# Substitutions in a nanobody against SecB

The starting design is a 117-residue nanobody modelled against a strand and neighbouring helices of the protein-export protein SecB from Jannaschia sp.

Target sequence: MSDASANGDATEGAAPAAAQLPKMQILGQFIRDLSFENAAVQYGTATQGQPDIQVQVALDARKRTVDNQYDVIMKLKIESKTKDEDAPKSIFLIELEYGGVFLIENIAEQQLHPFLMIECPRMLFPFVRRIISDMTRDGGYPPLNLDQIDFVALYRQQIAARQAQQPVGTA

Starting nanobody: QLQLVESGGGLVQAGGSMRLSCAASGSIGDYFYGWHRQAPGKQRELVAAIFGGSKFYDDSVKGRFTISRDNTKNTVYLQMNSLKVEDTAVYYCARLIFGSPGNDDYWGQGTQVTVSS

Folding the sequences together gives this model.
Amino acid sequence: MSDASANGDATEGAAPAAAQLPKMQILGQFIRDLSFENAAVQYGTATQGQPDIQVQVALDARKRTVDNQYDVIMKLKIESKTKDEDAPKSIFLIELEYGGVFLIENIAEQQLHPFLMIECPRMLFPFVRRIISDMTRDGGYPPLNLDQIDFVALYRQQIAARQAQQPVGTA
Amino acid sequence: QLQLVESGGGLVQAGGSMRLSCAASGSIGDYFYGWHRQAPGKQRELVAAIFGGSKFYDDSVKGRFTISRDNTKNTVYLQMNSLKVEDTAVYYCARLIFGSPGNDDYWGQGTQVTVSS
């Protein structure tokens, strides 16, 4: 019985397995914050050639006070710069915080955090991609269509990075 | 703006116990929080983390350290038992935000823990 913490075979086939099927429902979605700085238009920056575009993604989650409800926020910072190695100049900057409120039921406690950092952002990403594409187009640029984000890889990388100690020259 | 302030550090003999506190300005919220430490000459390392009832520990502290939180006091705790000289470090509380290419964690200023033999 003590080893049944992993839901061992002794209780696995009973009604608890059926009652433990995961459920996920999106209760709401929203832009929490959005800013667009069109530096090239504002300051007359020459924009010939291919820009250097950097995308930063941050994922944040909070358990709400209402049982089984969570906020998941996807934060993006997108900066386009000229490729001048000595003095790169800003072309545009987009900062977006896009969120959802999720109801998640029948999920094992150990699976909750990866679910919030992988599955929930995956559900939000198509909306984020459209917002970025539309914003860059409306800013007078070729639409920026974000590549798919591998949220599993991101999660694994972030877990490994926090467990990594640098005892001897490792990356 | 979230501010994290660690307290409870100090000098303790090996084998002793100490409790660190991490107080947040405003509501702490049920976010992903971690305790890290940085020993002299070493890089900062995560020793314990907590989110939604789930707790994570580095192997070097399992069975000796316990992370917990009290939402009514806006505080995350690290109970450290059976302390060893090797546990001497500056201990930092952080709110962990997963990011790429790096991370966007919020950090406290740290509290010194010194374990004497």

Numbering is sequential along each chain and follows no antibody scheme. The binder's CDR3 pairs its backbone with target V57 and L59, while CDR1 does so with target K63. Binder F51 and F98 rest against the helices, and binder R95 and D105 form salt bridges with target D60 and R162, respectively.

All structures and binding effects described here are computed, not measured. Each mutant is made from, and compared with, the best design so far, called the incumbent. Substitutions are always in the binder.

## G53N/D105Y

Should I expect G53N/D105Y to leave binding intact, or change it? Change it, much for the worse, the prediction says. Beforehand, G53 in CDR2 grazes target E109 and D105 in CDR3 pairs with target R162; afterwards, the nanobody has no reliable placement. Losing the salt bridge is a plausible cause, although the two substitutions are not separated.

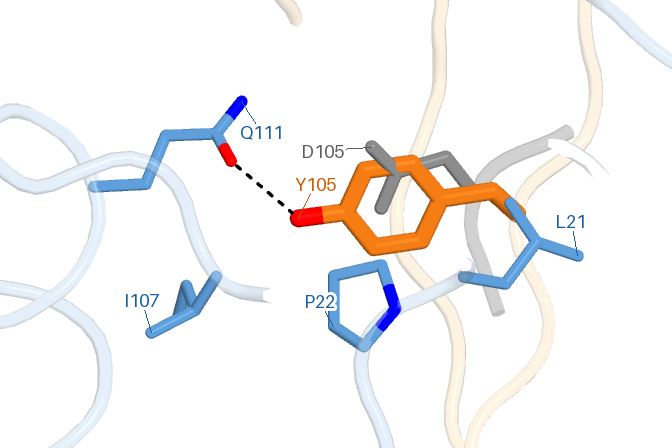
D105Y near target L21, P22, I107 and Q111, with the old binder overlaid on the new pose, the old side chain gray, the new orange and target residues blue. Each close-up shows one of several predicted models, with close polar atoms joined by dashes; the description keeps to bonds found in a majority of the models.

## G53R

May I ask whether G53R is bad news for binding? No, it is predicted to be neither good nor bad. Arginine lies against target E109 and forms a salt bridge with it, but the cost of ordering a long side chain may cancel the gain. The starting design stays.

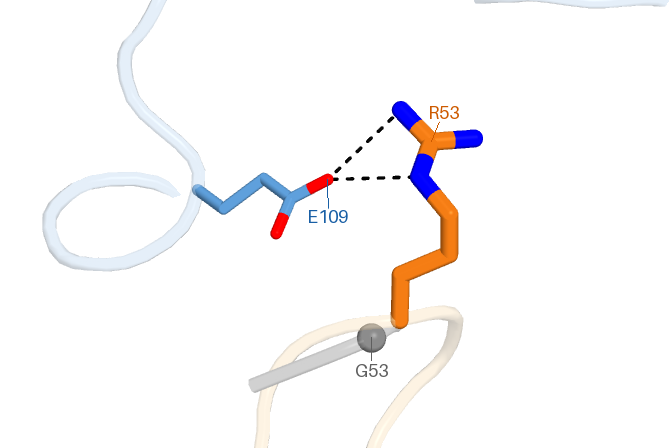
G53R beside target E109.

## G53K/D104N

In your opinion, does G53K/D104N push predicted affinity up or down? Down. G53 and CDR3's D104 only brush target E109 and A58, respectively, yet the mutant's position becomes uncertain. Such light contacts do not explain the loss, and either substitution could be responsible.

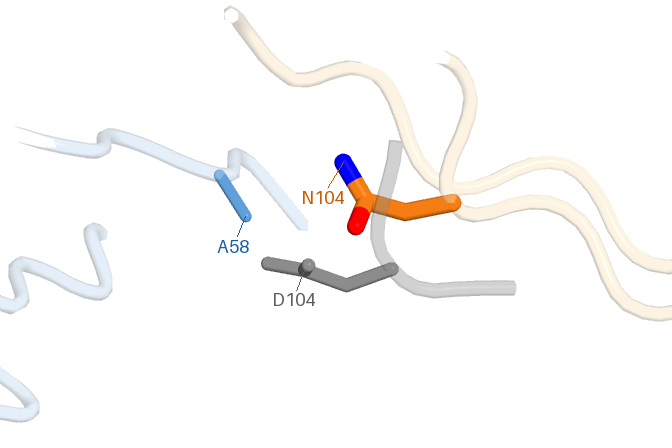
D104N beside target A58.

## F56Y/P101G

Can you tell me whether F56Y/P101G binds better or worse than the incumbent? Better, as modelled, and both substitutions are carried forward. Position 56 in CDR2 makes no lasting target contact with either ring. In CDR3, glycine gives up proline's packing against target Q56, while neighbouring S100 gains a hydrogen bond to the backbone of target V57. This comparison cannot assign the credit.

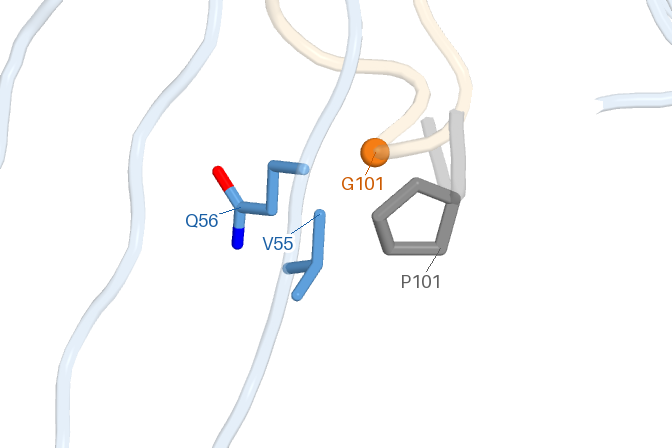
P101G near target V55 and Q56.

## D104I/D105W

Should I expect binding to stay intact with D104I/D105W? No, it is predicted to become far worse. Two CDR3 acids turn hydrophobic, one lightly touching target A58 and the other paired with target R162, and no dependable pose remains. Tryptophan cannot supply the charge that the arginine seems to favor.

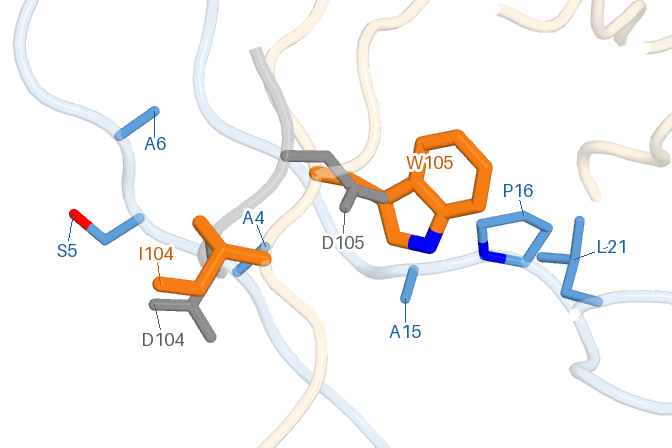
D104I/D105W near target A4, S5, A6, A15, P16 and L21, with the old binder overlaid on the new pose.

## L96H/F98L

Is L96H/F98L bad news for binding, if you don't mind my asking? Yes, very bad news in the prediction. In the incumbent's CDR3, L96 skims target D60 and R162, whereas F98 nestles among target H113, Y155, Q158, I159 and R162. The mutant cannot be placed with confidence. Leucine may underfill the ring's pocket, though the more polar histidine could also hurt.

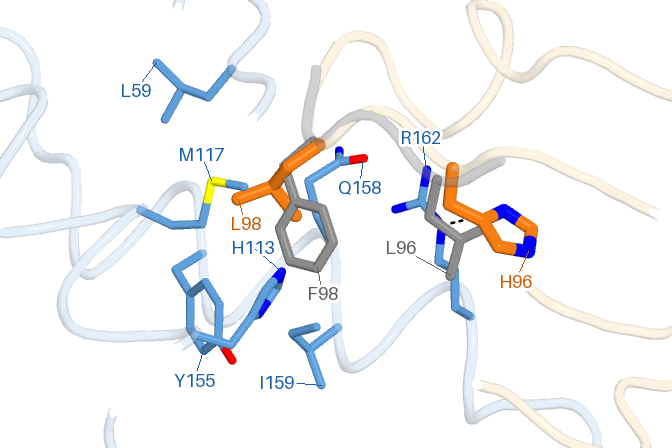
L96H/F98L among target L59, H113, M117, Y155, Q158, I159 and R162.

## D105Q

Would you say D105Q pushes computed affinity up or down? Down, sharply. Glutamine can form hydrogen bonds but cannot keep the salt bridge to target R162, and the model finds no convincing fit. This lone substitution suggests that polarity is not enough here.

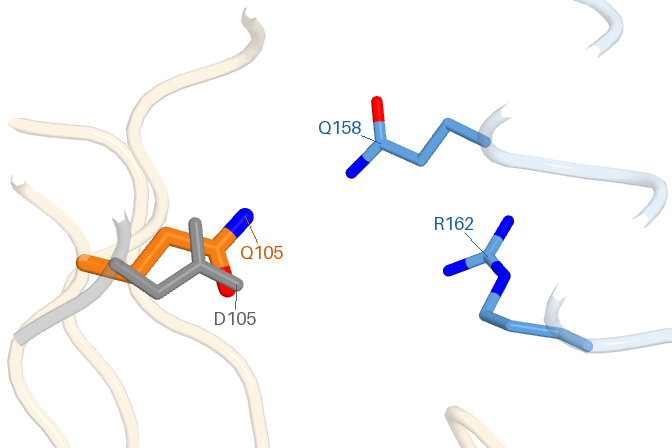
D105Q near target Q158 and R162.

## F32L/G53K

Does F32L/G53K leave the nanobody binding better or worse than the incumbent? Better, by prediction, so this mutant takes over. Leucine in CDR1 keeps the contact that phenylalanine makes with target H113, and binder F51 now meets that histidine too. Lysine just reaches target E109, where glycine has no steady contact. The smaller leucine may let F51 settle, or lysine may add weak electrostatic attraction; neither is tested alone.

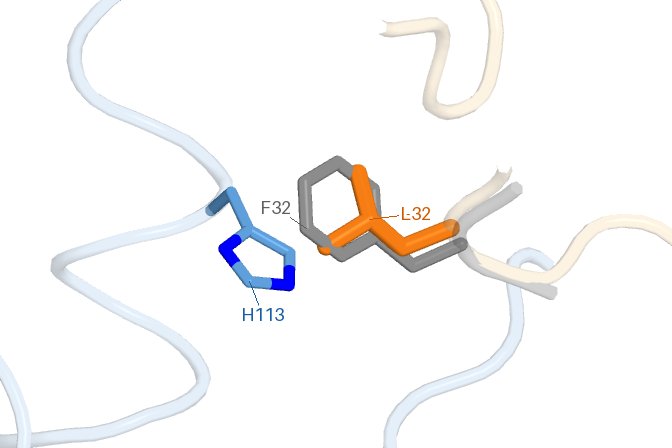
F32L beside target H113.

## D30E

Should I expect D30E to leave binding intact, or change it? Leave it about intact, according to the model. Both acids at this CDR1 position lean on target K63 and share a backbone hydrogen bond with it, so the extra length appears tolerable. The incumbent keeps D30.

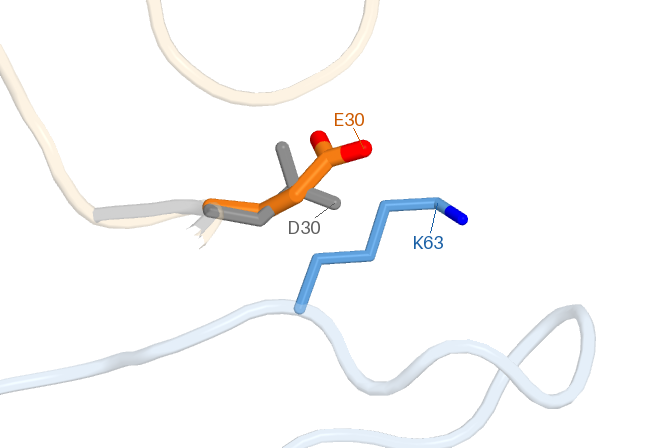
D30E beside target K63.

## S100A

May I ask whether S100A is bad news for predicted binding? Yes, it's bad news. Serine in CDR3 holds the backbone of target V57 through both its own backbone and its hydroxyl, and alanine keeps only the backbone bond. The missing hydroxyl may explain the decline, although packing is also lost elsewhere, including that of binder L32 against target H113.

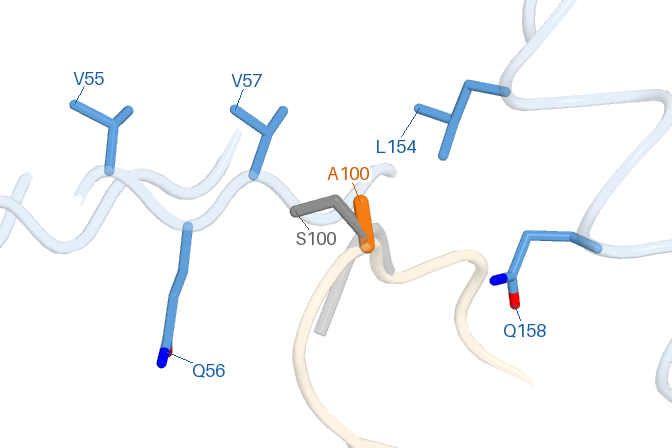
S100A among target V55, Q56, V57, L154 and Q158.

## R95S

In your view, does R95S push modelled affinity up or down? Far down. R95, at the base of CDR3, forms a salt bridge with D60 on the target strand. Serine is short and uncharged, which probably explains why the mutant lacks a well-defined pose.

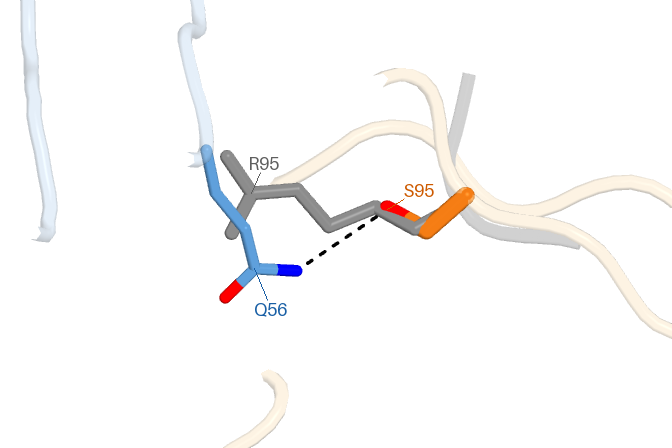
R95S near target Q56, with the old binder overlaid on the new pose.

## Y31W/F51M

Tell me, does Y31W/F51M bind better or worse than the incumbent? Far worse, the calculation indicates. Y31 in CDR1 lies over target D60 and R62, while F51 in CDR2 sits among target A61, R62, Y70, L112, H113 and L116. No trustworthy arrangement survives their replacement. Tryptophan may be too bulky, flexible methionine may be a poor stand-in for a flat ring, or both.

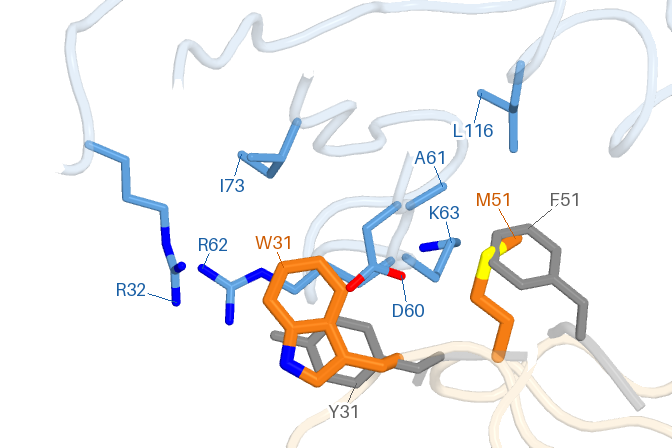
Y31W/F51M near target D60, A61, R62, K63 and L116.

## D30Y/S100Y

Should I expect D30Y/S100Y to preserve binding, or change it? Change it, with a large predicted loss. The backbone bonds to target K63 and V57 persist, and Y100 even adds packing against target L154 and Q157. However, serine's hydroxyl bond goes, as do the charge at position 30 and binder L46's contact with target R162. The new packing apparently fails to compensate, though the blame cannot be apportioned.

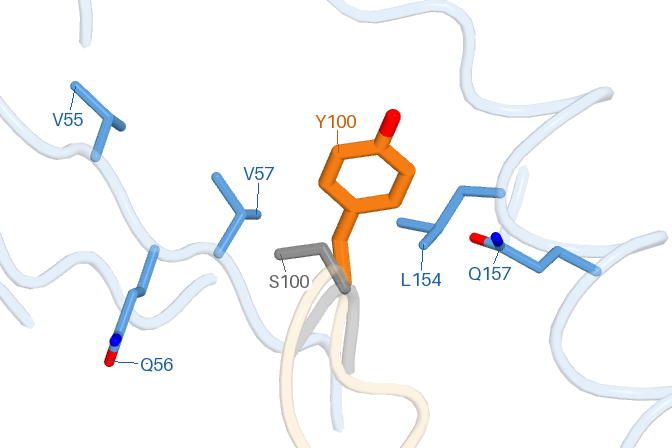
S100Y among target V55, Q56, V57, L154 and Q157.

## D104Y

Might I ask whether D104Y is bad news for binding? Yes, predicted binding is far worse. D104 hardly meets target A58, yet tyrosine leaves the docking unresolved, so direct contacts offer little explanation. Since the mutants carrying asparagine or isoleucine here also lose, the aspartate may support CDR3's shape or charge balance.

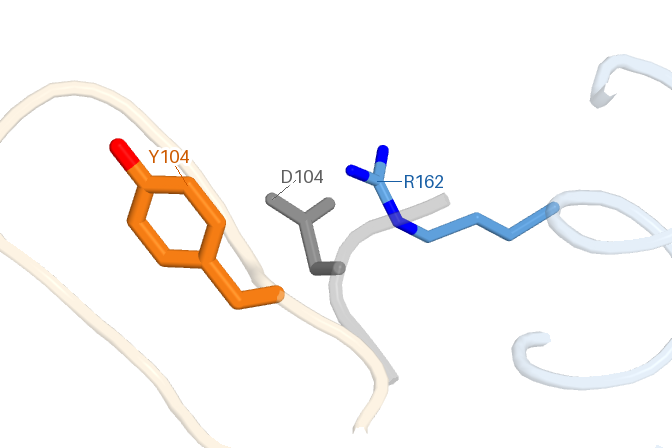
D104Y near target R162, with the old binder overlaid on the new pose.

## D30S

Do you think D30S pushes expected affinity up or down? Down, by a wide margin. Serine could in principle keep the backbone bond to target K63, but no reliable complex emerges. With glutamate tolerated and the tyrosine-bearing mutant faring badly, a negative charge near that lysine may be what matters.

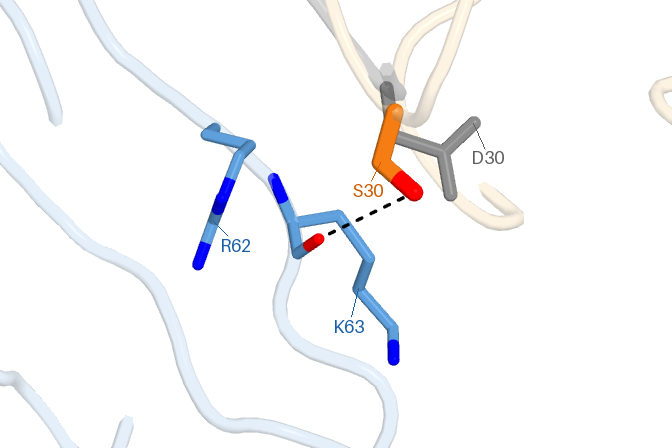
D30S near target R62 and K63.

## D105E

Can you tell me whether D105E leaves binding better or worse than the incumbent's? Much worse, as computed. Glutamate retains the charge that pairs with target R162, yet the binding geometry becomes uncertain. Together with the other replacements here, this suggests a need for aspartate's shorter reach as well as its charge.

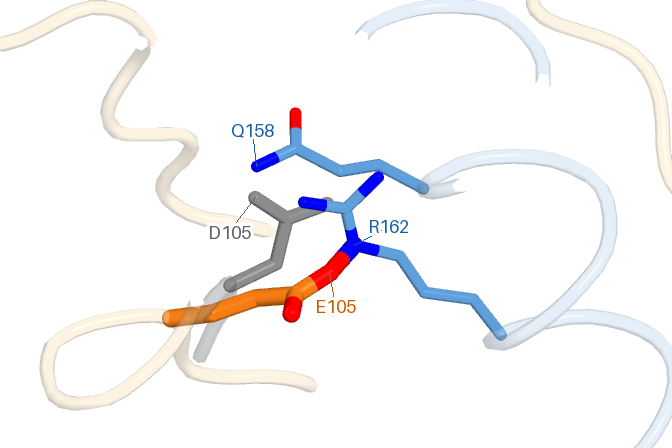
D105E near target Q158 and R162, with the old binder overlaid on the new pose.

## I97F

Should I expect I97F to leave predicted binding intact, or change it? Leave it roughly intact. This CDR3 position keeps its packing against target D60 and its backbone's hydrogen bond to target R162. The ring also reaches target K75, but binder F98 loses contact with target R162, perhaps an even trade. I97 stays.

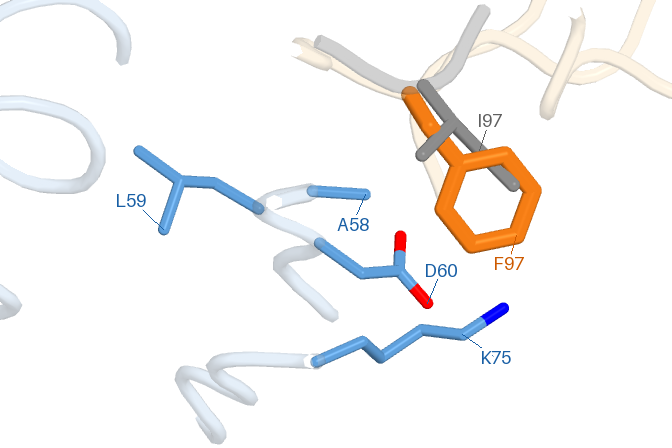
I97F among target A58, L59, D60 and K75.

## G101P

Is G101P bad news for binding, if I may ask? No, the prediction is good news, and this mutant becomes the incumbent. The restored proline rests against target Q56, binder G102 regains its backbone's hydrogen bond to target Q158, and binder S100 touches target L154. Proline may stiffen the loop in a useful shape. S100 loses its hydroxyl bond to target V57, so that bond seems dispensable in this setting.

The result also points to F56Y as the helpful half of F56Y/P101G, although the background has since changed and no direct contact explains a benefit.

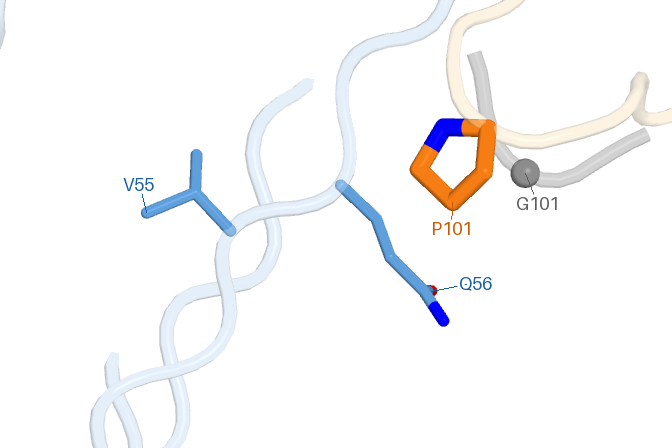
G101P near target V55 and Q56.

## S54R

What is your opinion: does S54R push predicted affinity up or down? Steeply down. Serine in CDR2 tucks against target E109 and hydrogen-bonds to its backbone, whereas arginine yields no settled pose. A nearby acid might seem inviting, but this close fit probably leaves too little room for so large a side chain.

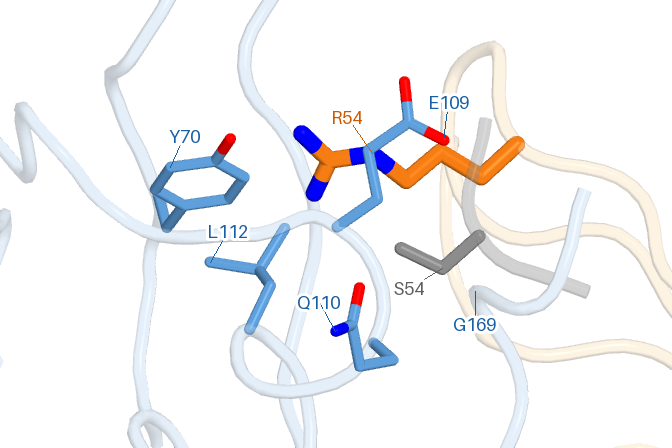
S54R near target Y70, E109, Q110 and L112.

## What this target wants from a binder

The best design overall carries F32L/G53K/F56Y, with proline back at position 101, and is predicted to bind far better than the start, with a confidently modelled interface.

Final nanobody: QLQLVESGGGLVQAGGSMRLSCAASGSIGDYLYGWHRQAPGKQRELVAAIFGKSKYYDDSVKGRFTISRDNTKNTVYLQMNSLKVEDTAVYYCARLIFGSPGNDDYWGQGTQVTVSS

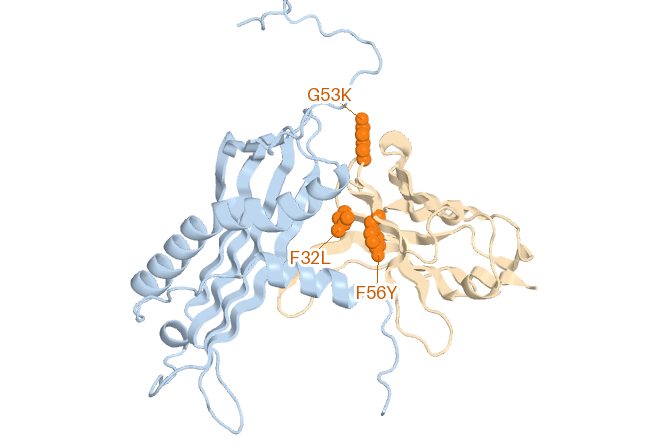
The whole final complex, with the target pale blue, the binder pale orange and the side chains that differ from the start as orange spheres.

The predictions favor a binder that pairs its backbone with the target strand through positions 30, 98 and 100, and that supplies two salt bridges: R95 to target D60, and D105 to target R162. They favor keeping phenylalanine at binder positions 51 and 98 against the helices, along with Y31 and L96, although those four are tested only in pairs.

Around this core, the preferred binder has an acid at 30, aspartate at 104, small hydroxyl-bearing serines at 54 and 100, and proline at 101. L32 and K53 are favored together, and Y56 probably helps. Binder position 97 accepts either isoleucine or phenylalanine.

The predictions argue against removing the charges at binder positions 30, 95, 104 and 105, lengthening D105 even to glutamate, or putting bulky side chains in place of the two serines. An added contact, as with G53R or I97F, does not by itself improve computed binding.